# Side-chain swaps in a minibinder against a polyhydroxyalkanoic acid system protein

A phenylalanine beside a pair of glutamates marks this site on the polyhydroxyalkanoic acid system protein from Pseudomonadota, the target of a 68-residue minibinder. All structures and binding outcomes described here are computed, and none is measured.

Target sequence: MSDISIRRRHGKTRAQARKSAEHMAAELKEEFDLDYDWNGDVMNFKRPGVSGELSLDSKEVALEITLGLLLFALKPSIEREVHRFFDENFPA

Starting binder: DIKLSKFTQFLIRRYKIQKEENAKHLEDMKKNGADPELYESTKSRYEKNLIIAKLAIEEAKLEDAKAQ

Backbone model:
Amino acid sequence: MSDISIRRRHGKTRAQARKSAEHMAAELKEEFDLDYDWNGDVMNFKRPGVSGELSLDSKEVALEITLGLLLFALKPSIEREVHRFFDENFPA
Amino acid sequence: DIKLSKFTQFLIRRYKIQKEENAKHLEDMKKNGADPELYESTKSRYEKNLIIAKLAIEEAKLEDAKAQ
Repeated sequence: MSDISIRRRHGKTRAQARKSAEHMAAELKEEFDLDYDWNGDVMNFKRPGVSGELSLDSKEVALEITLGLLLFALKPSIEREVHRFFDENFPA
Repeated sequence: DIKLSKFTQFLIRRYKIQKEENAKHLEDMKKNGADPELYESTKSRYEKNLIIAKLAIEEAKLEDAKAQ
């Protein structure tokens, strides 16, 4: 069960969607200090206290993030920042 | 002279923003005539969450110090 979950039709080609996901991952690394790697069409990212995955297919992008106990206290602020990054890279 | 990791700096920035937003929301609740019991319970929850967030920041600072 994740603490932050976003799913959206991306309206892009697979290549464009992957490029957008890479850009968002760079922003998440900037804001959250998270490293990431790809395993196929799934990007995994983590650090102590935060983990997540971003999934792509031809139609949708999905982002799932889990916060540790102490970081959960900042969930509203963290979630807004994650939504901002997501919207910038995958506009509705 | 401890170098703060990017993650610790992020947490501090989020803490400051959350504190400001909490204060604004409480002020808005007062202006809108919110039920006093709801106001006090919200304020208490915000205070508790900020204490926990401070603990997260202090833990991150200790991790930074250990890494140096």

The binder's first helix faces that phenylalanine, target Phe32, and its second helix lies along target Leu70, Ala73 and Leu74. Every swap is in the binder. Each design is made from and compared with the current lead, initially the starting binder.

## 1. K6E

K6E decreases predicted affinity. Binder Lys6, in the first helix, forms a salt bridge with target Glu30, whereas the variant has no reliable pose. Repulsion between like charges is a plausible cause.

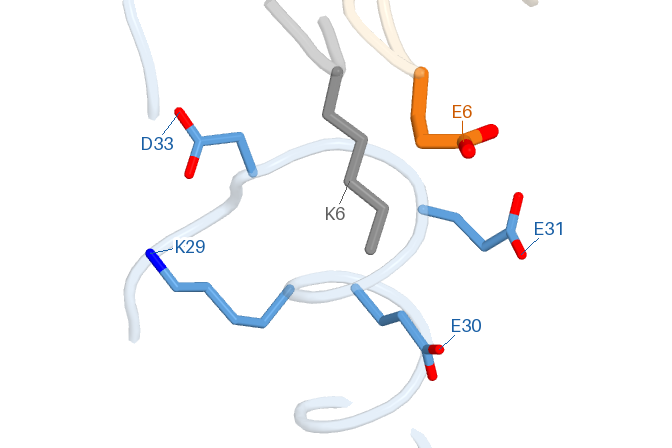
K6E near target Glu30 and Glu31, with the old side chain gray, the new one orange and target residues blue. Dashes in these pictures mark polar contacts in a single prediction; the text counts only contacts that most of the models share.

## 2. N49Y

The predicted effect of N49Y is negative. Binder Asn49, in the second helix, rests against target Ala73. With tyrosine the binder cannot be placed confidently, perhaps because the ring needs more room than the small amide.

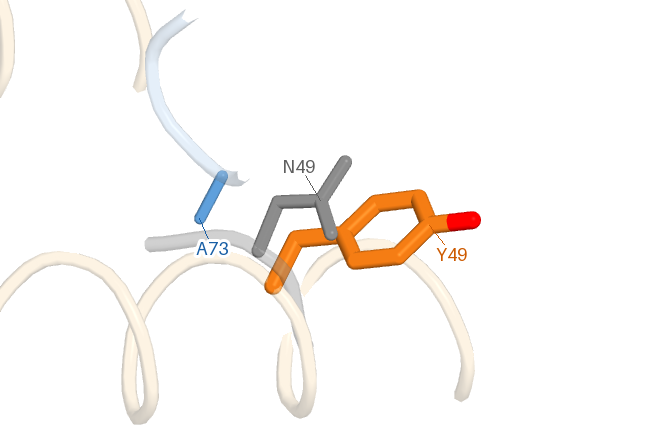
N49Y beside target Ala73.

## 3. I52T+A53T

I52T+A53T is inferior by the score. In the second helix, binder residue 52 still meets target Leu70 and Ala73, and residue 53 still meets target Leu74. Binder Phe10 gains contact with target Ser77, but binder Arg14 and Glu21 lose their salt bridges to target Glu81 and Arg80, respectively. Threonine hydroxyls may suit this nonpolar patch poorly.

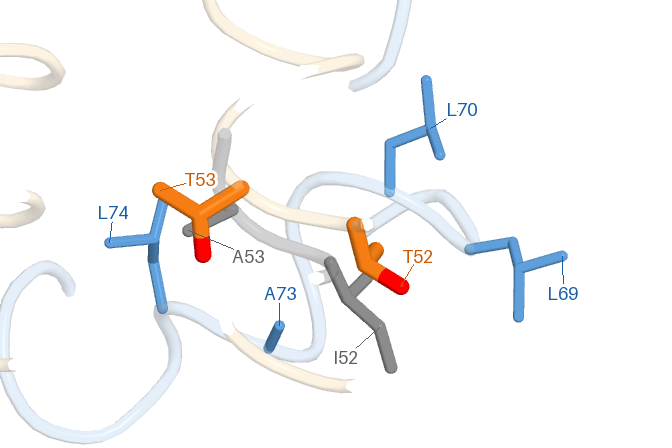
I52T+A53T with target Leu70, Ala73 and Leu74.

## 4. R13N

R13N is predicted to be neutral. Neither arginine nor asparagine at this first-helix position keeps a lasting contact with the target, which probably explains the tolerance. The swap is not retained.

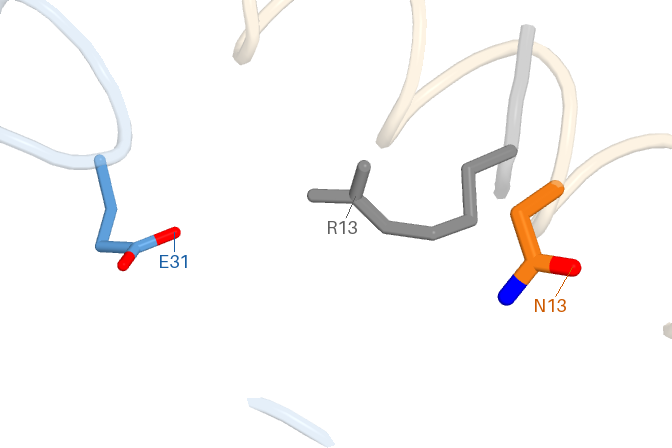
R13N with target Glu31.

## 5. F7Y+L11W

Predicted binding is much weaker with F7Y+L11W. In the current lead's first helix, Phe7 nestles among target Phe32, Arg47 and Leu71, and binder Leu11 also touches that leucine. The variant has no dependable pose. An added hydroxyl, a bulky indole or both may disrupt this largely hydrophobic cluster.

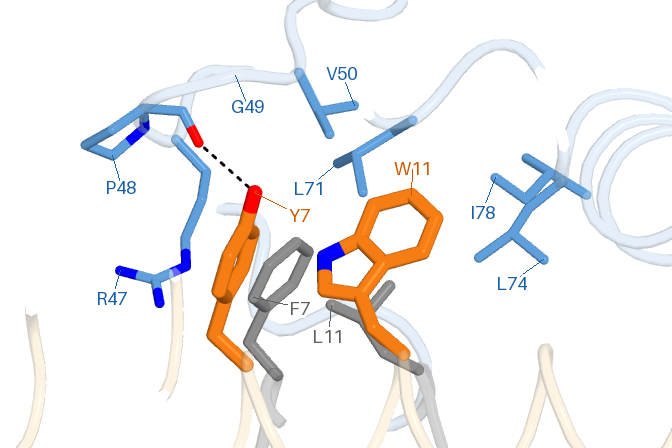
F7Y+L11W among target Arg47, Leu71, Leu74 and Ile78.

## 6. R13W+E63W

R13W+E63W is predicted to be strongly deleterious. Binder Arg13 has no steady partner, and binder Glu63, in the second helix, only grazes target Arg47. The variant's placement is uncertain, and these sparse contacts do not explain so large a loss.

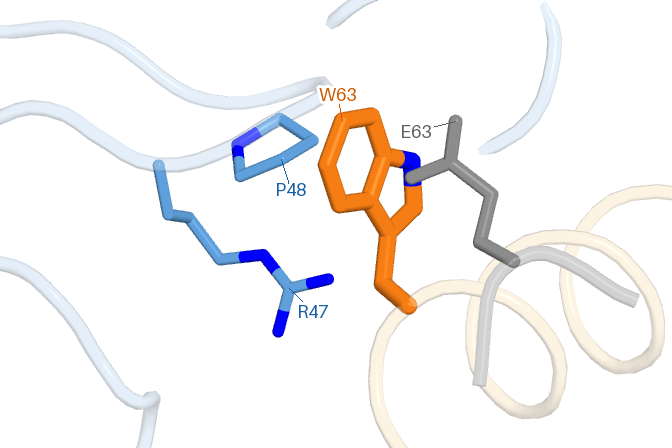
E63W beside target Arg47 and Pro48.

## 7. K6Y+A53L

With K6Y+A53L, predicted affinity decreases sharply and no trustworthy complex emerges. Tyrosine removes the charge that pairs with target Glu30, while leucine adds bulk where binder Ala53 sits against target Leu74. Either change could be responsible.

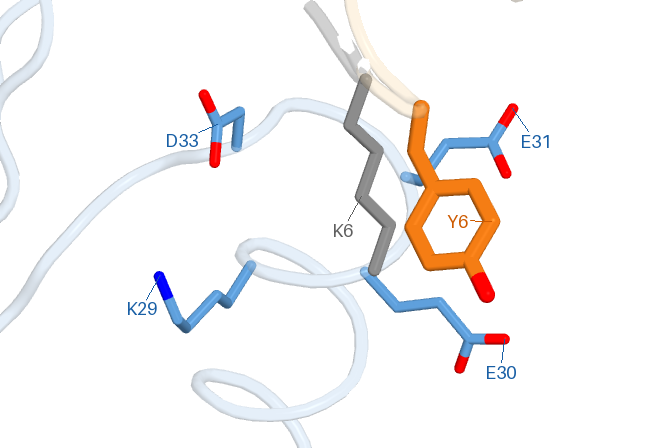
K6Y near target Glu30 and Glu31.

## 8. R13P+R14Y

R13P+R14Y is far inferior by the score. Binder Arg14 lies against target Ser77 and pairs with target Glu81, a salt bridge that tyrosine cannot make. Proline also lacks the backbone hydrogen that a helix relies on. The variant's pose is unresolved, and the two effects cannot be separated.

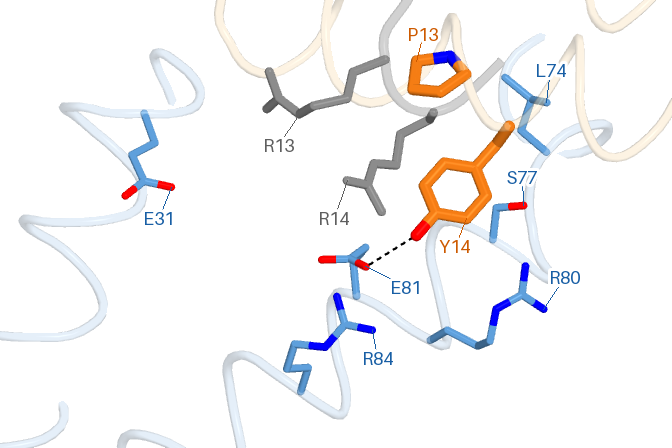
R13P+R14Y with target Ser77, Arg80 and Glu81.

## 9. F10I

F10I makes predicted binding weaker. Binder Phe10, in the first helix, spans target Phe32 and Ile78, whereas isoleucine yields no convincing pose. Hydrophobicity alone seems insufficient here, and the ring's reach and flat shape probably matter.

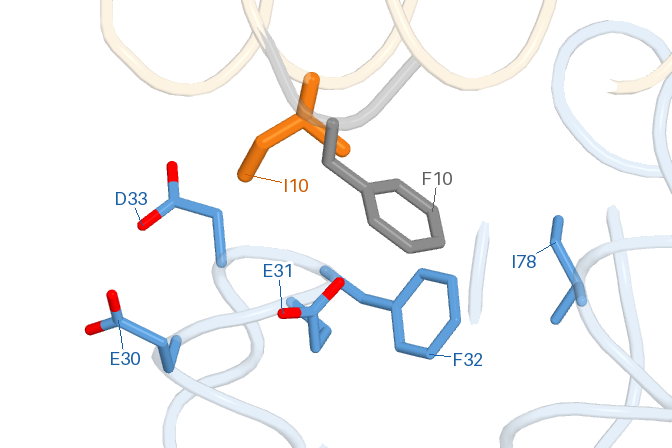
F10I beside target Phe32 and Ile78.

## 10. F10Y+E21P

F10Y+E21P has a strongly negative predicted effect, with no reliable placement of the binder. Tyrosine brings a polar hydroxyl to the ring that meets target Phe32 and Ile78. Proline removes the acid that pairs with target Arg80 and may distort the binder's first helix.

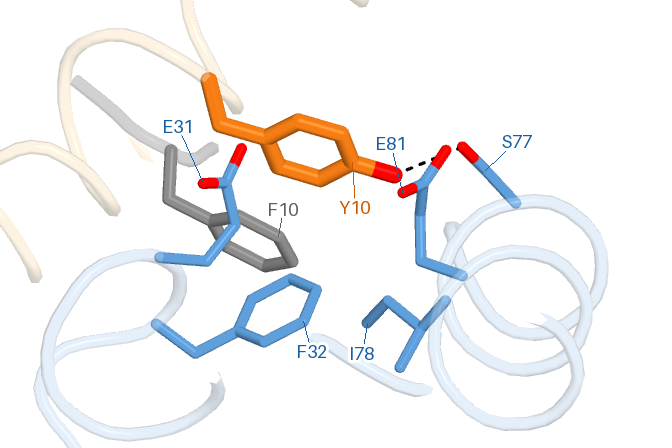
F10Y among target Phe32, Ser77, Ile78 and Glu81.

## 11. Y15V

Y15V leaves predicted affinity about unchanged. Binder Tyr15, in the first helix, only brushes target Leu74. Valine settles against it, and binder Glu59 gains contact with target Leu70. The added contacts bring no evident advantage, so the starting binder remains the current lead.

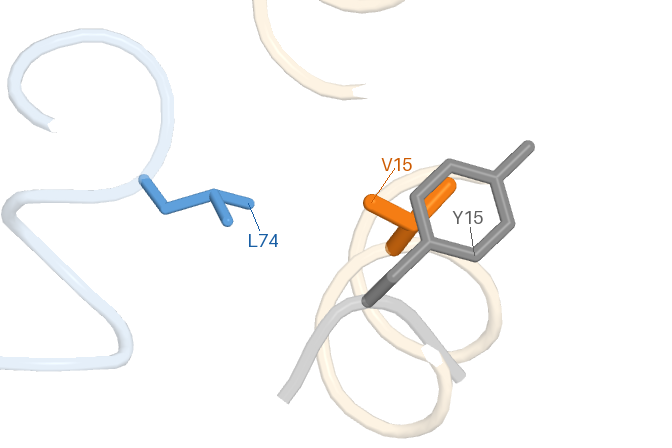
Y15V beside target Leu74.

## 12. R14M+K31R

Predicted affinity increases greatly with R14M+K31R, and this design becomes the current lead. Binder Met14 keeps arginine's contact with target Ser77 and Glu81, reaches target Ile78, and hydrogen-bonds through its backbone to that serine. Binder Arg13 takes over the salt bridge to target Glu81, while binder Ile17 and Gln18 gain contact with target Ser77 and Pro76, respectively.

Binder residue 31 has no steady target contact before or after. This suggests that replacing a long, charged side chain beside a partly nonpolar surface is what helps, although neither swap is tested alone.

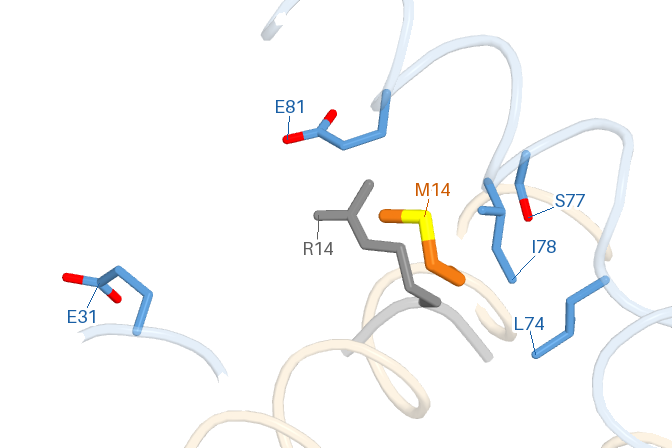
R14M with target Ser77, Ile78 and Glu81.

## 13. M14Q+A53G

M14Q+A53G is predicted to be deleterious. Binder Gln14 keeps the backbone hydrogen bond to target Ser77 and bonds further to that residue, but loses contact with target Glu81, as does the salt bridge from binder Arg13. Binder Gly53 scarcely reaches target Ala73 and Leu74. Binder Tyr15 replaces Gln18 against target Leu74, and binder Ile17 leaves target Ser77. Glutamine's polarity, or glycine's poorer packing and helix stability, could account for the loss.

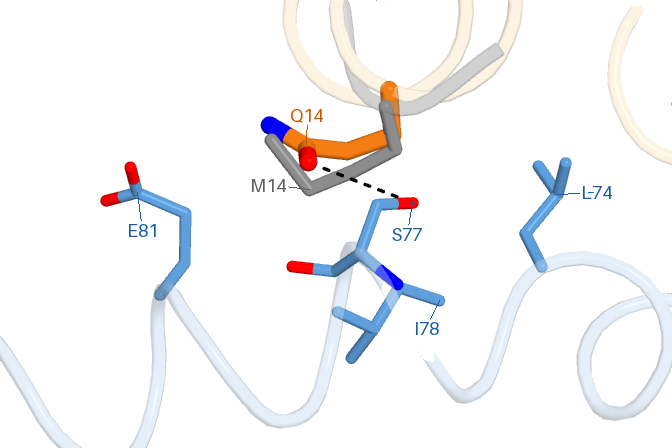
M14Q with target Ser77, Ile78 and Glu81.

## 14. F7M+A53M

For F7M+A53M, predicted binding is far weaker and the pose is indeterminate. In the current lead, Phe7 contacts target Phe32, Arg47 and Val50, and binder Ala53 meets target Leu74. A flexible methionine may replace the ring poorly, overfill the alanine's space, or both.

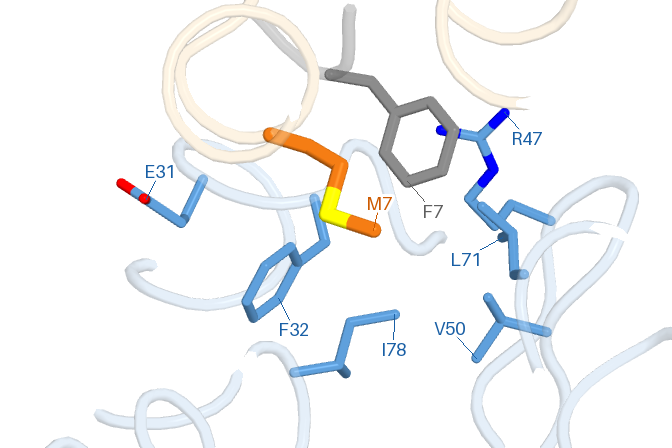
F7M among target Phe32, Arg47 and Val50.

## 15. M14G

M14G is superior by the score and becomes the current lead, with K31R carried along. Binder Gly14 only skims target Leu74 and Ser77. The methionine's contacts go, as do those of binder Arg13, Ile17 and Gln18 with target Glu81, Ser77 and Leu74, respectively.

In exchange, binder Phe10 reaches target Ser77, binder Leu11 meets target Leu74, and binder Asn49 hydrogen-bonds to the backbone of target Ala73. Removing the side chain may let both helices seat better, outweighing glycine's usual cost to a helix.

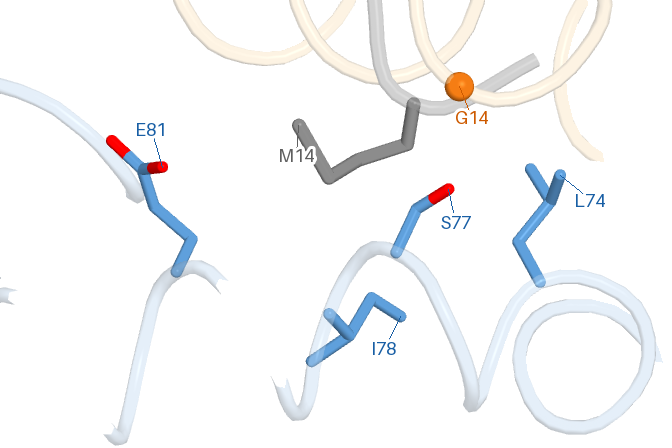
M14G near target Leu74 and Ser77.

## 16. F10K+G14K

F10K+G14K decreases predicted affinity steeply. Binder residue 10 trades its packing against target Phe32, Ser77, Ile78 and Glu81 for a salt bridge with target Glu31. Binder Lys14 pairs with target Glu31 and Glu81 but also lies against the target's nonpolar Phe32, Leu74 and Ile78. Binder Lys6, Leu11 and Asn49 lose, respectively, the salt bridge to target Glu31, the contact with target Leu74 and the hydrogen bond to target Ala73. New charge pairs apparently cannot compensate for the lost ring and altered fit.

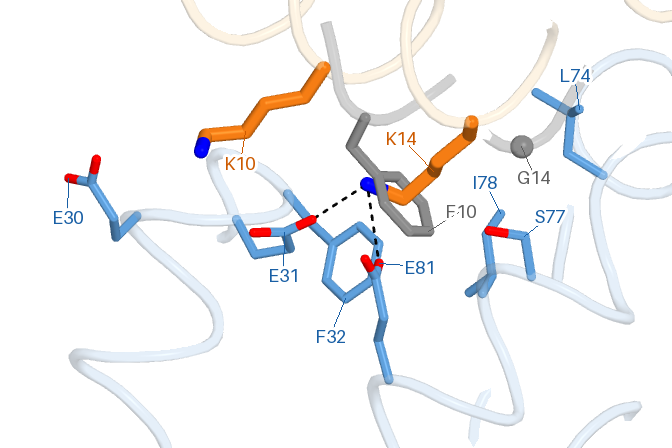
F10K+G14K among target Glu31, Phe32, Ile78 and Glu81.

## 17. F7T+F10Y

The predicted effect of F7T+F10Y is strongly negative, and the complex cannot be modelled with confidence. Both binder phenylalanines touch target Phe32 in the current lead. Threonine removes one ring and tyrosine makes the other more polar, so either may disturb this aromatic cluster.

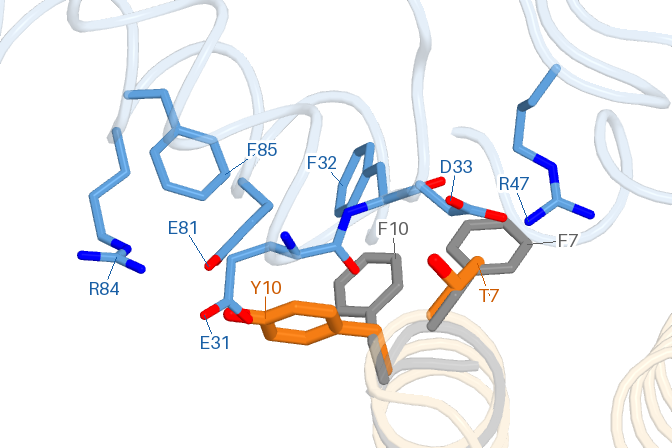
F7T+F10Y laid onto the earlier design's pose, with target Phe32, Arg47 and Glu81.

## 18. A56P

A56P is predicted to be highly deleterious. Like alanine, proline contacts target Leu70 and Leu71. However, binder Ile52 leaves target Leu70, and binder Glu63 loses the salt bridge it makes with target Arg47 in the current lead. Losses on both sides of the swap suggest a distorted second helix.

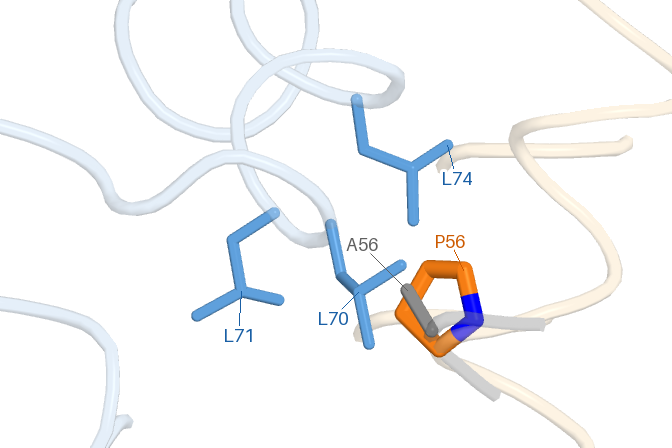
A56P beside target Leu70 and Leu71.

## The final design and what the target wants

Design 15 is the best overall. It differs from the starting binder by R14G+K31R, and its predicted binding is much stronger, with a confidently modelled interface.

Final binder: DIKLSKFTQFLIRGYKIQKEENAKHLEDMKRNGADPELYESTKSRYEKNLIIAKLAIEEAKLEDAKAQ

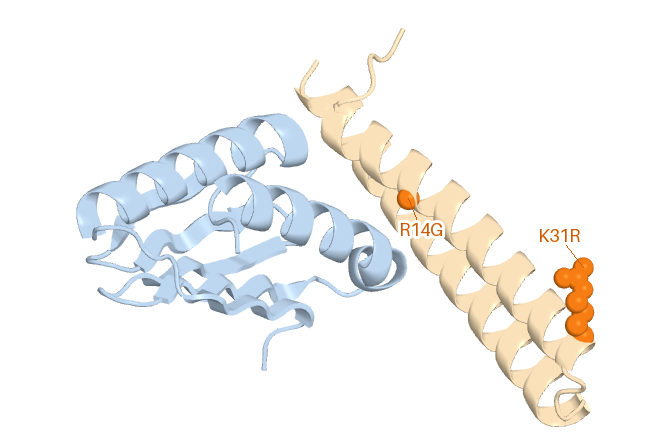
The final complex, with the target pale blue, the binder pale orange and side chains that differ from the start as orange spheres.

The predictions favor a hydrophobic center, with binder Phe7 and Phe10 against target Phe32 and binder Leu11 against target Leu71 and Leu74. Of these, only Phe10 is tested alone. At binder position 14, glycine is preferred to methionine, and the starting salt bridge appears dispensable.

On the second helix, the predictions favor nonpolar Ile52 and small Ala53 and Ala56 over the target's leucines, with binder Asn49 bonding to the backbone of target Ala73. Complementary charges belong at the edges: binder Lys6 by target Glu30 and Glu31, and binder Glu63 by target Arg47.

The predictions disfavor an acid at binder position 6, isoleucine at 10, tyrosine at 49 and proline within the helices. Paired swaps also argue, less directly, against polar groups in the hydrophobic center and extra bulk at position 53.